# A nanobody against a bacterial nucleotidyltransferase

The binder covers a surface made of strands, an aromatic helix face and neighbouring loops, with an acidic patch to one side. The target is a nucleotidyltransferase from the Bacteroidota/Chlorobiota group, and the nanobody meets it mainly through CDR2 and CDR3. All structures and outcomes here are computer predictions, with nothing measured.

Target sequence: MDKKYALNIAKRFSAEIKNIISAENVILFGSYAKGNYHKWSDIDIAIIVKNSNFDYFDIYKKLGAITLKLDTRIEPIIMDRTKDYSGFIESIKKEGIVIRS

Starting nanobody: QVQLQESGGGLVQAGGSLRLSCAASEHTFSLKTMGWFRQAPGKEREFVAAIIGRGAYRYYADSVKGRFTISRDNAKRTQYLQMSSLKPEDTAVYYCAALPIPTLNFDSELYEYWGQGTQVTVSS

Backbone model:
């Protein structure tokens, strides 16, 4: 339940999703990245994609299975960079920890 | 079956404020993205704001950023849109919408659940 644990889980999650979704980046963000986490905090993982040429519900079903295997506190959030008109992804890249680039 | 019901619309003078509410008939905590869209007469429905995931990440269209605030009360199964500094251009029917997945993609075709809409009219 510390930052080192969250980093290890995020790295394992990033490896598990390679055959499921083509991510441009995988970024640990939120409380674990900022260091203000507690034992109930989610492990927020951004999955940055170039486009949405996939079935979102099918992909999230597969992501859910991985979270059950690794840690149910993982919340994967798919972010389509073409749909971010306000710079949210850039903020995440700045404040988060890039797991895969 | 999830049903969404908006309330709080009405007529307001420019510069005024309104608070919209969206109540769900069931547990909305399984709904991972909740948001607002609006449609002005003769225009396409457009995204306004969303609250994403368990971490409650808030995202706003540029046209409302700094003036609108989205929030939710999980105990009441309700989300809110606090609208301030209203302009005549904000006149529209406002729709509550929801998804069972947390995503930064606000295409309306992804949203499974929709309310009936509430009219907001801003007079100059």
């Amino acid at each position: 339940m510390d930052k080192k644990y969250a980093l290890n889980i995020a790295k394992r999650f990033s490896a598990e999703i390679k055959n499921i979704i083509s991510a441009e980046n995988v970024i640990l963000f939120g409380s674990y990245a900022k260091g203000n986490y507690h034992k109930w905090s989610d492990i927020d993982i951004a999955i940055i994609v170039k486009n949405s040429n996939f079935d979102y519900f099918d992909i999230y079903k597969k992501l859910g299975a991985i979270t059950l295997k690794l840690d149910t506190r993982i919340e994967p959030i798919i972010m389509d960079r073409t749909k971010d008109y306000s710079g949210f992804i850039e903020s995440i890249k700045k404040e988060g920890i890039v797991i895969r680039s | 079956q999830v049903q969404l019901q908006e309330s709080g619309g009405g007529l307001v003078q420019a510069g005024g404020s309104l608070r919209l509410s969206c109540a769900a008939s069931e547990h909305t905590f399984s709904l991972k993205t909740m948001g607002w869209f609006r449609q002005a007469p003769g225009k396409e429905r457009e995204f306004v704001a969303a609250i994403i995931g368990r971490g409650a990440y808030r995202y706003y269209a540029d046209s409302v950023k700094g003036r609108f605030t989205i929030s939710r009360d999980n105990a009441k199964r309700t989300q809110y849109l606090q609208m301030s500094s209203l302009k005549p251009e904000d006149t529209a029917v406002y729709y509550c919408a929801a998804l069972p997945i947390p995503t930064l993609n606000f295409d309306s075709e992804l949203y499974e659940y929709w309310g009936q809409g509430t009219q907001v009219t801003v007079s100059s």

Residues are numbered sequentially along each chain, without antibody numbering. Every mutation is in the binder, and each variant is built on and compared with the running best.

## Where CDR3 and CDR2 meet the target

What does F106→S do in CDR3, where the phenylalanine only grazes target K83?

Prediction: It is expected to help, and becomes the running best. Serine hydrogen-bonds to the backbone of target K83 and rests against Y85. A small polar residue probably lets the two backbones meet, although binder Y59 gives up hydrogen bonds.

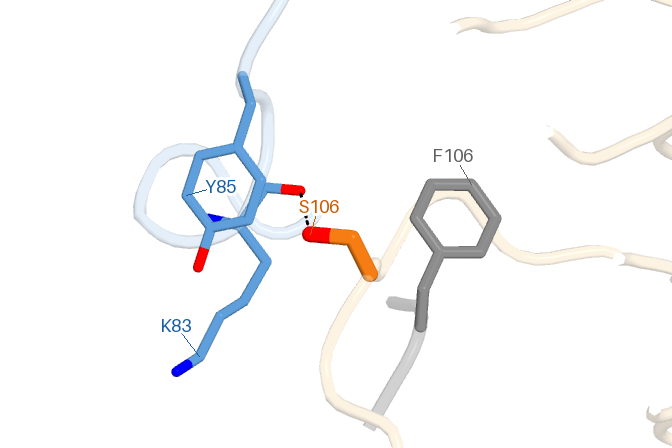
F106→S beside target K83 and Y85, with the old side chain gray, the new one orange and target residues blue. In every panel, a dashed line is a polar contact in that particular model; some don't hold up in repeat predictions, and the text doesn't count them.

How does R54→H/Y57→W/P100→Y fare? In CDR2, R54 forms salt bridges with target D42 and E75, and Y57 hydrogen-bonds to target D44; in CDR3, P100 touches target F57.

Prediction: The modelled interaction gets weaker. Histidine keeps hydrogen bonds but no salt bridges, tryptophan loses D44, and the new tyrosine finds no lasting contact. A looser hold on the acidic patch may be responsible, but no single mutation can be blamed.

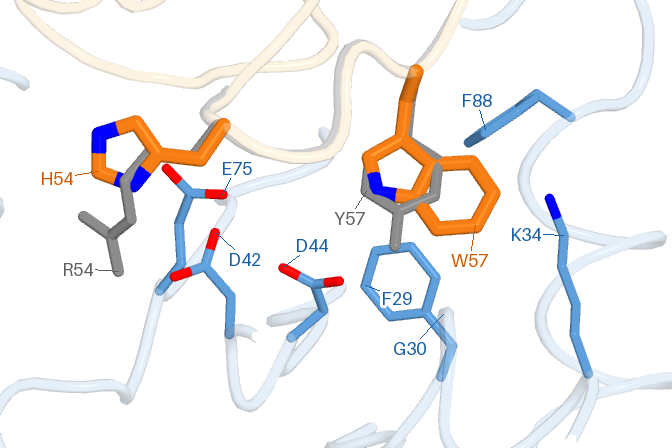
Y57→W and R54→H near target F29, D42, D44, E75 and F88.

What about P102→W, replacing a CDR3 proline nestled against target Y60, E75 and I77?

Prediction: Binding is predicted to weaken sharply, and no reliable pose emerges. Tryptophan may be too large here, and proline's rigidity may shape the loop.

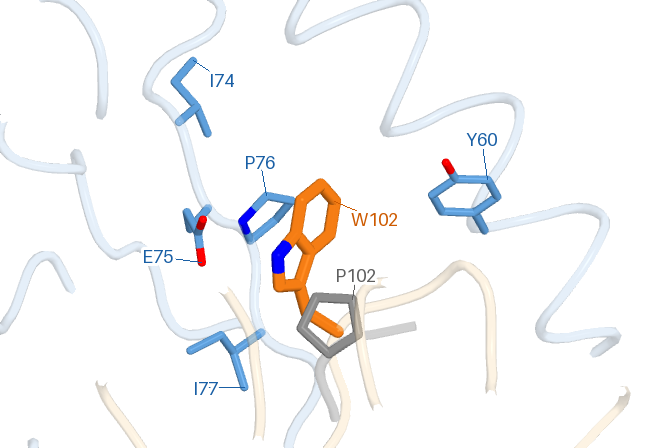
P102→W with target Y60, E75 and I77.

What follows from I52→M/R54→Y/S106→D? Binder I52 leans on target I77, R54 pairs with the acidic patch, and S106 bonds to target K83's backbone.

Prediction: The combination is expected to hurt badly. Methionine still reaches I77, but tyrosine and aspartate hardly engage the target, and binder L104 loses its backbone bonds to target I78 and D80. Both loops seem to loosen.

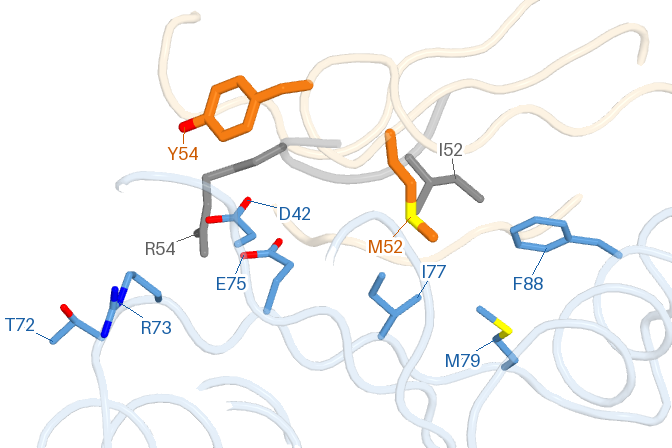
R54→Y and I52→M near target D42, E75 and I77.

## The target's strands and acidic patch

How does T103→L compare? This CDR3 threonine touches target Y56 and hydrogen-bonds to the backbone of target I78.

Prediction: Modelled binding is essentially unchanged, so T103 stays. Leucine lies against Y56 and I78, and this nonpolar contact perhaps offsets the lost hydrogen bond.

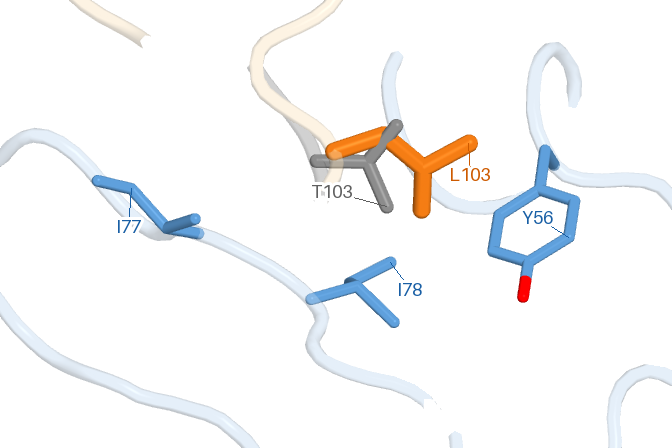
T103→L beside target Y56, I77 and I78.

What does Y57→R do, where the tyrosine contacts target F29, I77 and F88 and hydrogen-bonds to D44?

Prediction: It is predicted to weaken binding. Arginine keeps F29 and F88 but forms no salt bridge with D44. Tyrosine probably suits this mixed surface by offering both a flat ring and a well-placed hydroxyl.

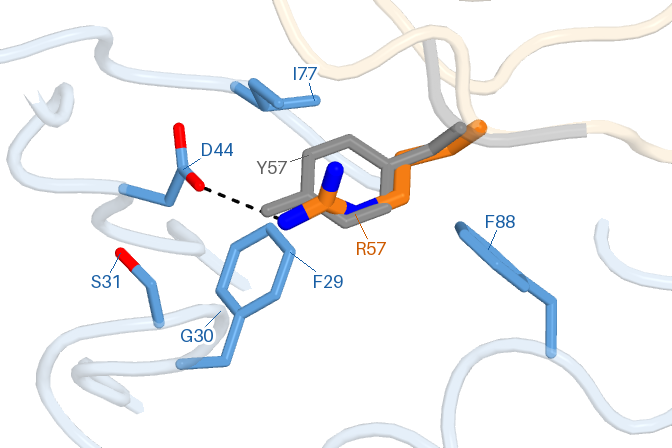
Y57→R among target F29, D44, I77 and F88.

And G53→K/R54→H/D107→E? Binder G53 brushes target E75, R54 holds D42 and E75, and D107 forms a salt bridge with target K83.

Prediction: Together they are expected to hurt. Lysine forms salt bridges with target D42 and D44, and glutamate retains K83, but histidine has no stable contact. The new charge pairs apparently cannot replace the arginine's network, which includes backbone hydrogen bonds.

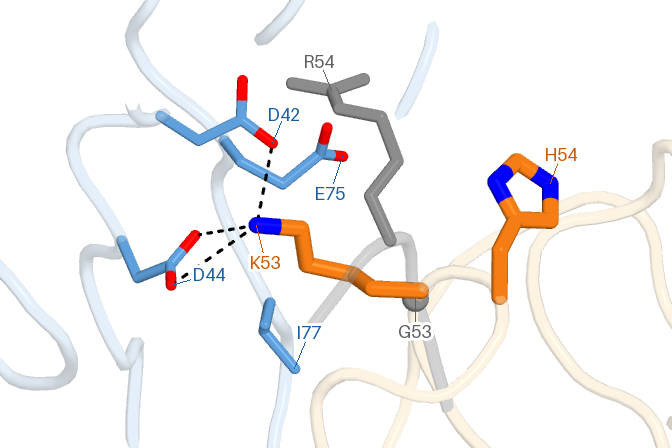
R54→H and G53→K near target D42, D44 and E75, with the old binder laid onto the new pose.

What happens with T103→Y, at the threonine lying against target Y56 and I78's backbone?

Prediction: The modelled interaction weakens. Tyrosine touches both residues and hydrogen-bonds to target S52, while binder N105 loses its bond to Y56. The large ring may crowd that neighbour.

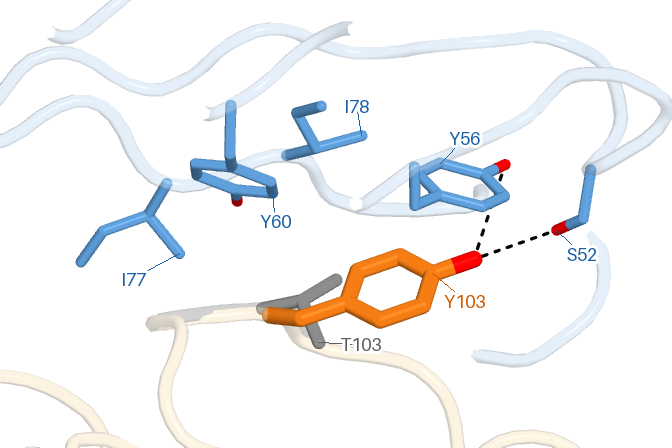
T103→Y with target S52, Y56 and I78.

## The aromatic helix face

How does K32→R/P100→S/N105→D perform? CDR1's K32 hydrogen-bonds to target Y60, P100 touches target F57, and N105 hydrogen-bonds to target S52 and Y56.

Prediction: Little change in binding is expected, and the running best stands. Arginine pairs with target E75 and aspartate with K83, but serine scarcely reaches F57 and binder R54 loses its E75 salt bridge. Gains and losses seem to cancel.

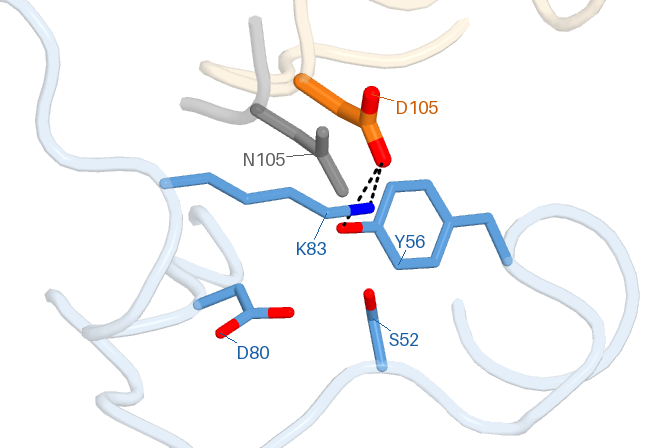
N105→D near target S52, Y56, D80 and K83.

What of K32→R/I101→L/L110→V? Binder K32 bonds to target Y60, I101 sits against target Y56, F57 and Y60, and L110 touches Y56.

Prediction: The modelled interaction gets much weaker, and the pose shifts. Arginine keeps Y60, but leucine trades F57 and Y60 for target D80 and K83, and valine loses contact. CDR2 also sheds bonds to the acidic patch, suggesting that the fit on the helix helps position both loops.

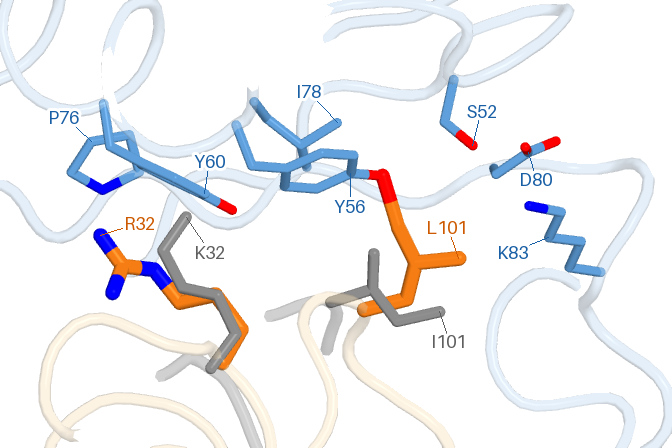
I101→L and K32→R near target Y56, Y60, D80 and K83, with the old binder laid onto the new pose.

## The residues preceding the CDR2 arginine

What does G53→F bring, where glycine only skims target E75?

Prediction: It is expected to hurt greatly. The ring presses on target D42 and E75, and binder R54 loses its hydrogen bonds involving target R73 and E75. Bulk here probably displaces the arginine.

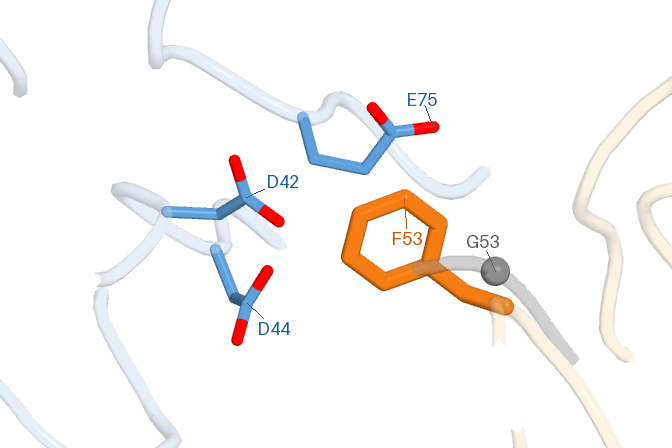
G53→F beside target D42, D44 and E75.

How does I52→Q fare, replacing the isoleucine against target I77?

Prediction: A steep drop in binding is predicted. Glutamine still touches I77, but binder R54 loses the same hydrogen bonds. Isoleucine's branched, nonpolar shape may hold CDR2 in place.

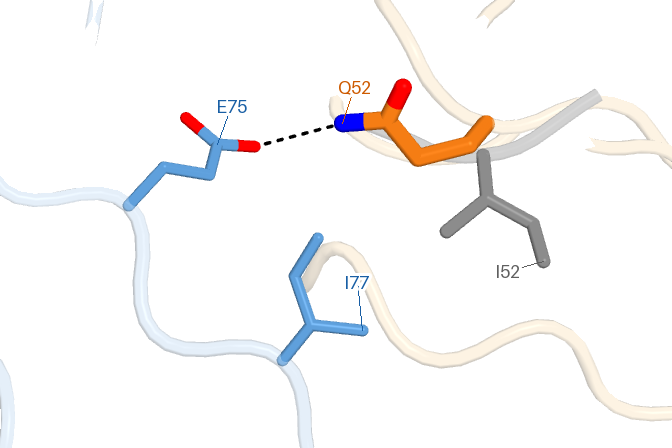
I52→Q with target E75 and I77.

## CDR3 along the target's strand

What does T103→V do to the position touching target Y56 and bonded to I78's backbone?

Prediction: It is predicted to strengthen binding and joins F106→S in the running best. Valine gives up the hydrogen bond and contacts target Y56 and Y60. Given the leucine and tyrosine results, a compact nonpolar side chain seems to fit best.

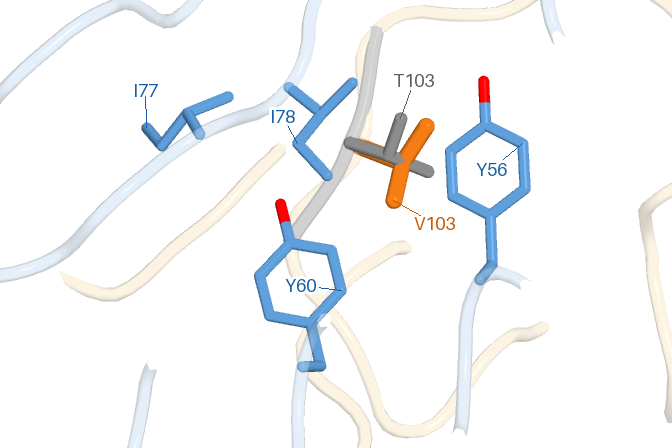
T103→V beside target Y56, Y60 and I78.

What about N105→D alone, where asparagine hydrogen-bonds to target S52 and Y56 and touches K83?

Prediction: This is expected to hurt. Aspartate gains a salt bridge with K83 but loses S52 and sits near the negative target D80, while binder S106 loses a backbone bond. Repulsion may outweigh the new pairing, a cost that other mutations could have masked earlier.

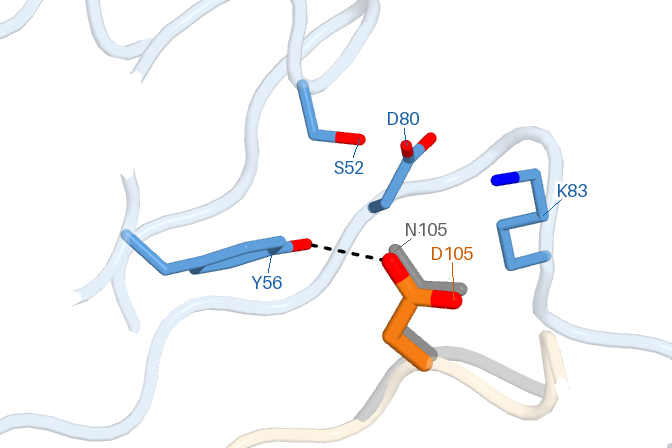
N105→D among target S52, Y56, D80 and K83.

How does I52→V/I101→V/N105→D compare? Binder I52 touches target I77, I101 the aromatic helix face, and N105 target S52, Y56 and K83.

Prediction: Modelled binding becomes far weaker. V52 hardly reaches I77, V101 keeps only target Y60, and D105 again lies near target D80, now without a salt bridge. Thinner packing and lost CDR3 backbone bonds probably compound the repulsion.

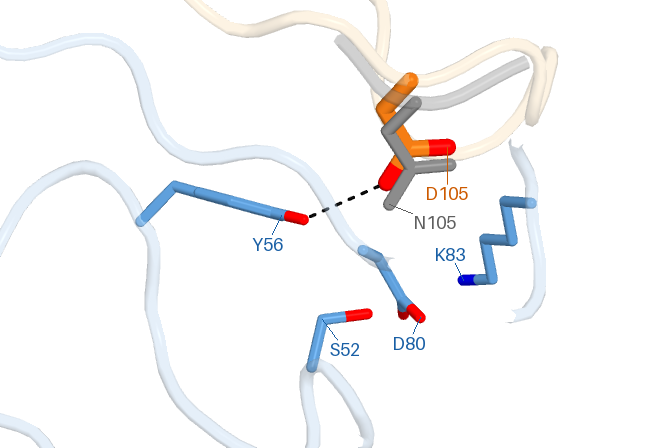
N105→D with target S52, Y56, D80 and K83.

What comes of R58→T/I101→V/L104→V? CDR2's R58 grazes target F88, and I101 covers target Y56, F57 and Y60. L104 pairs its backbone with target I78 and D80 and touches M79, D84 and F88.

Prediction: The modelled interaction gets stronger, and all three are kept. T58 remains peripheral, V101 retains F57 and Y60, and V104 keeps leucine's contacts while adding target I89. Valine's preference for extended backbones may suit this strand pairing, but no variant isolates its contribution.

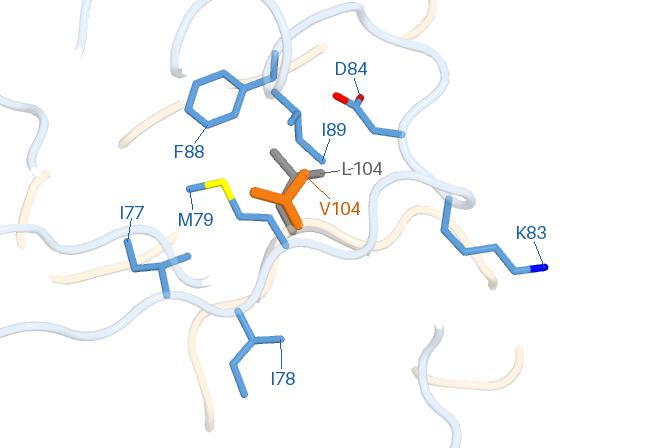
L104→V among target I78, M79, D84, F88 and I89.

## What this target wants

The overall best carries R58→T/I101→V/T103→V/L104→V/F106→S. It is predicted to bind far more strongly than the start, with a confidently modelled interface.

Final nanobody: QVQLQESGGGLVQAGGSLRLSCAASEHTFSLKTMGWFRQAPGKEREFVAAIIGRGAYTYYADSVKGRFTISRDNAKRTQYLQMSSLKPEDTAVYYCAALPVPVVNSDSELYEYWGQGTQVTVSS

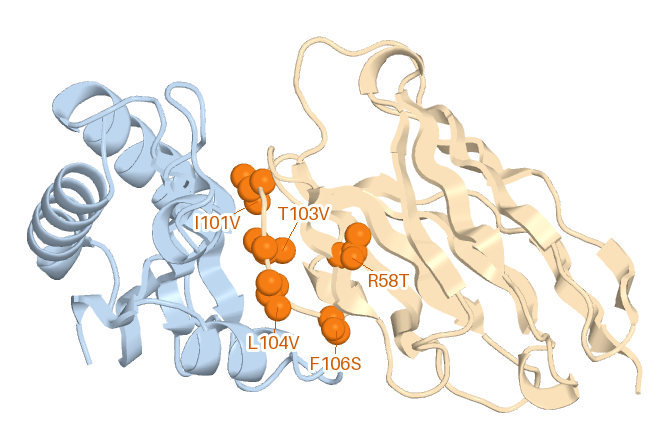
The whole final complex, with the target pale blue, the binder pale orange and side chains that differ from the start as orange spheres.

In CDR2, the predictions favor binder R54 at target D42 and E75, supported by I52 and a compact G53. Binder Y57 supplies a ring for target F29 and F88 and a hydroxyl for D44.

In CDR3, they favor P102 and compact nonpolar residues at 101 and 103 against the target's aromatic helix, with position 104 pairing its backbone with target I78 and D80. Neutral N105 bonds to target S52 and Y56, while small, polar S106 and acidic D107 engage target K83.

The predictions argue against large rings at binder positions 53, 102 and 103, glutamine at 52, negative charge at 105, and replacing R54 or Y57. An added salt bridge appears to be a poor trade when it costs backbone hydrogen bonds.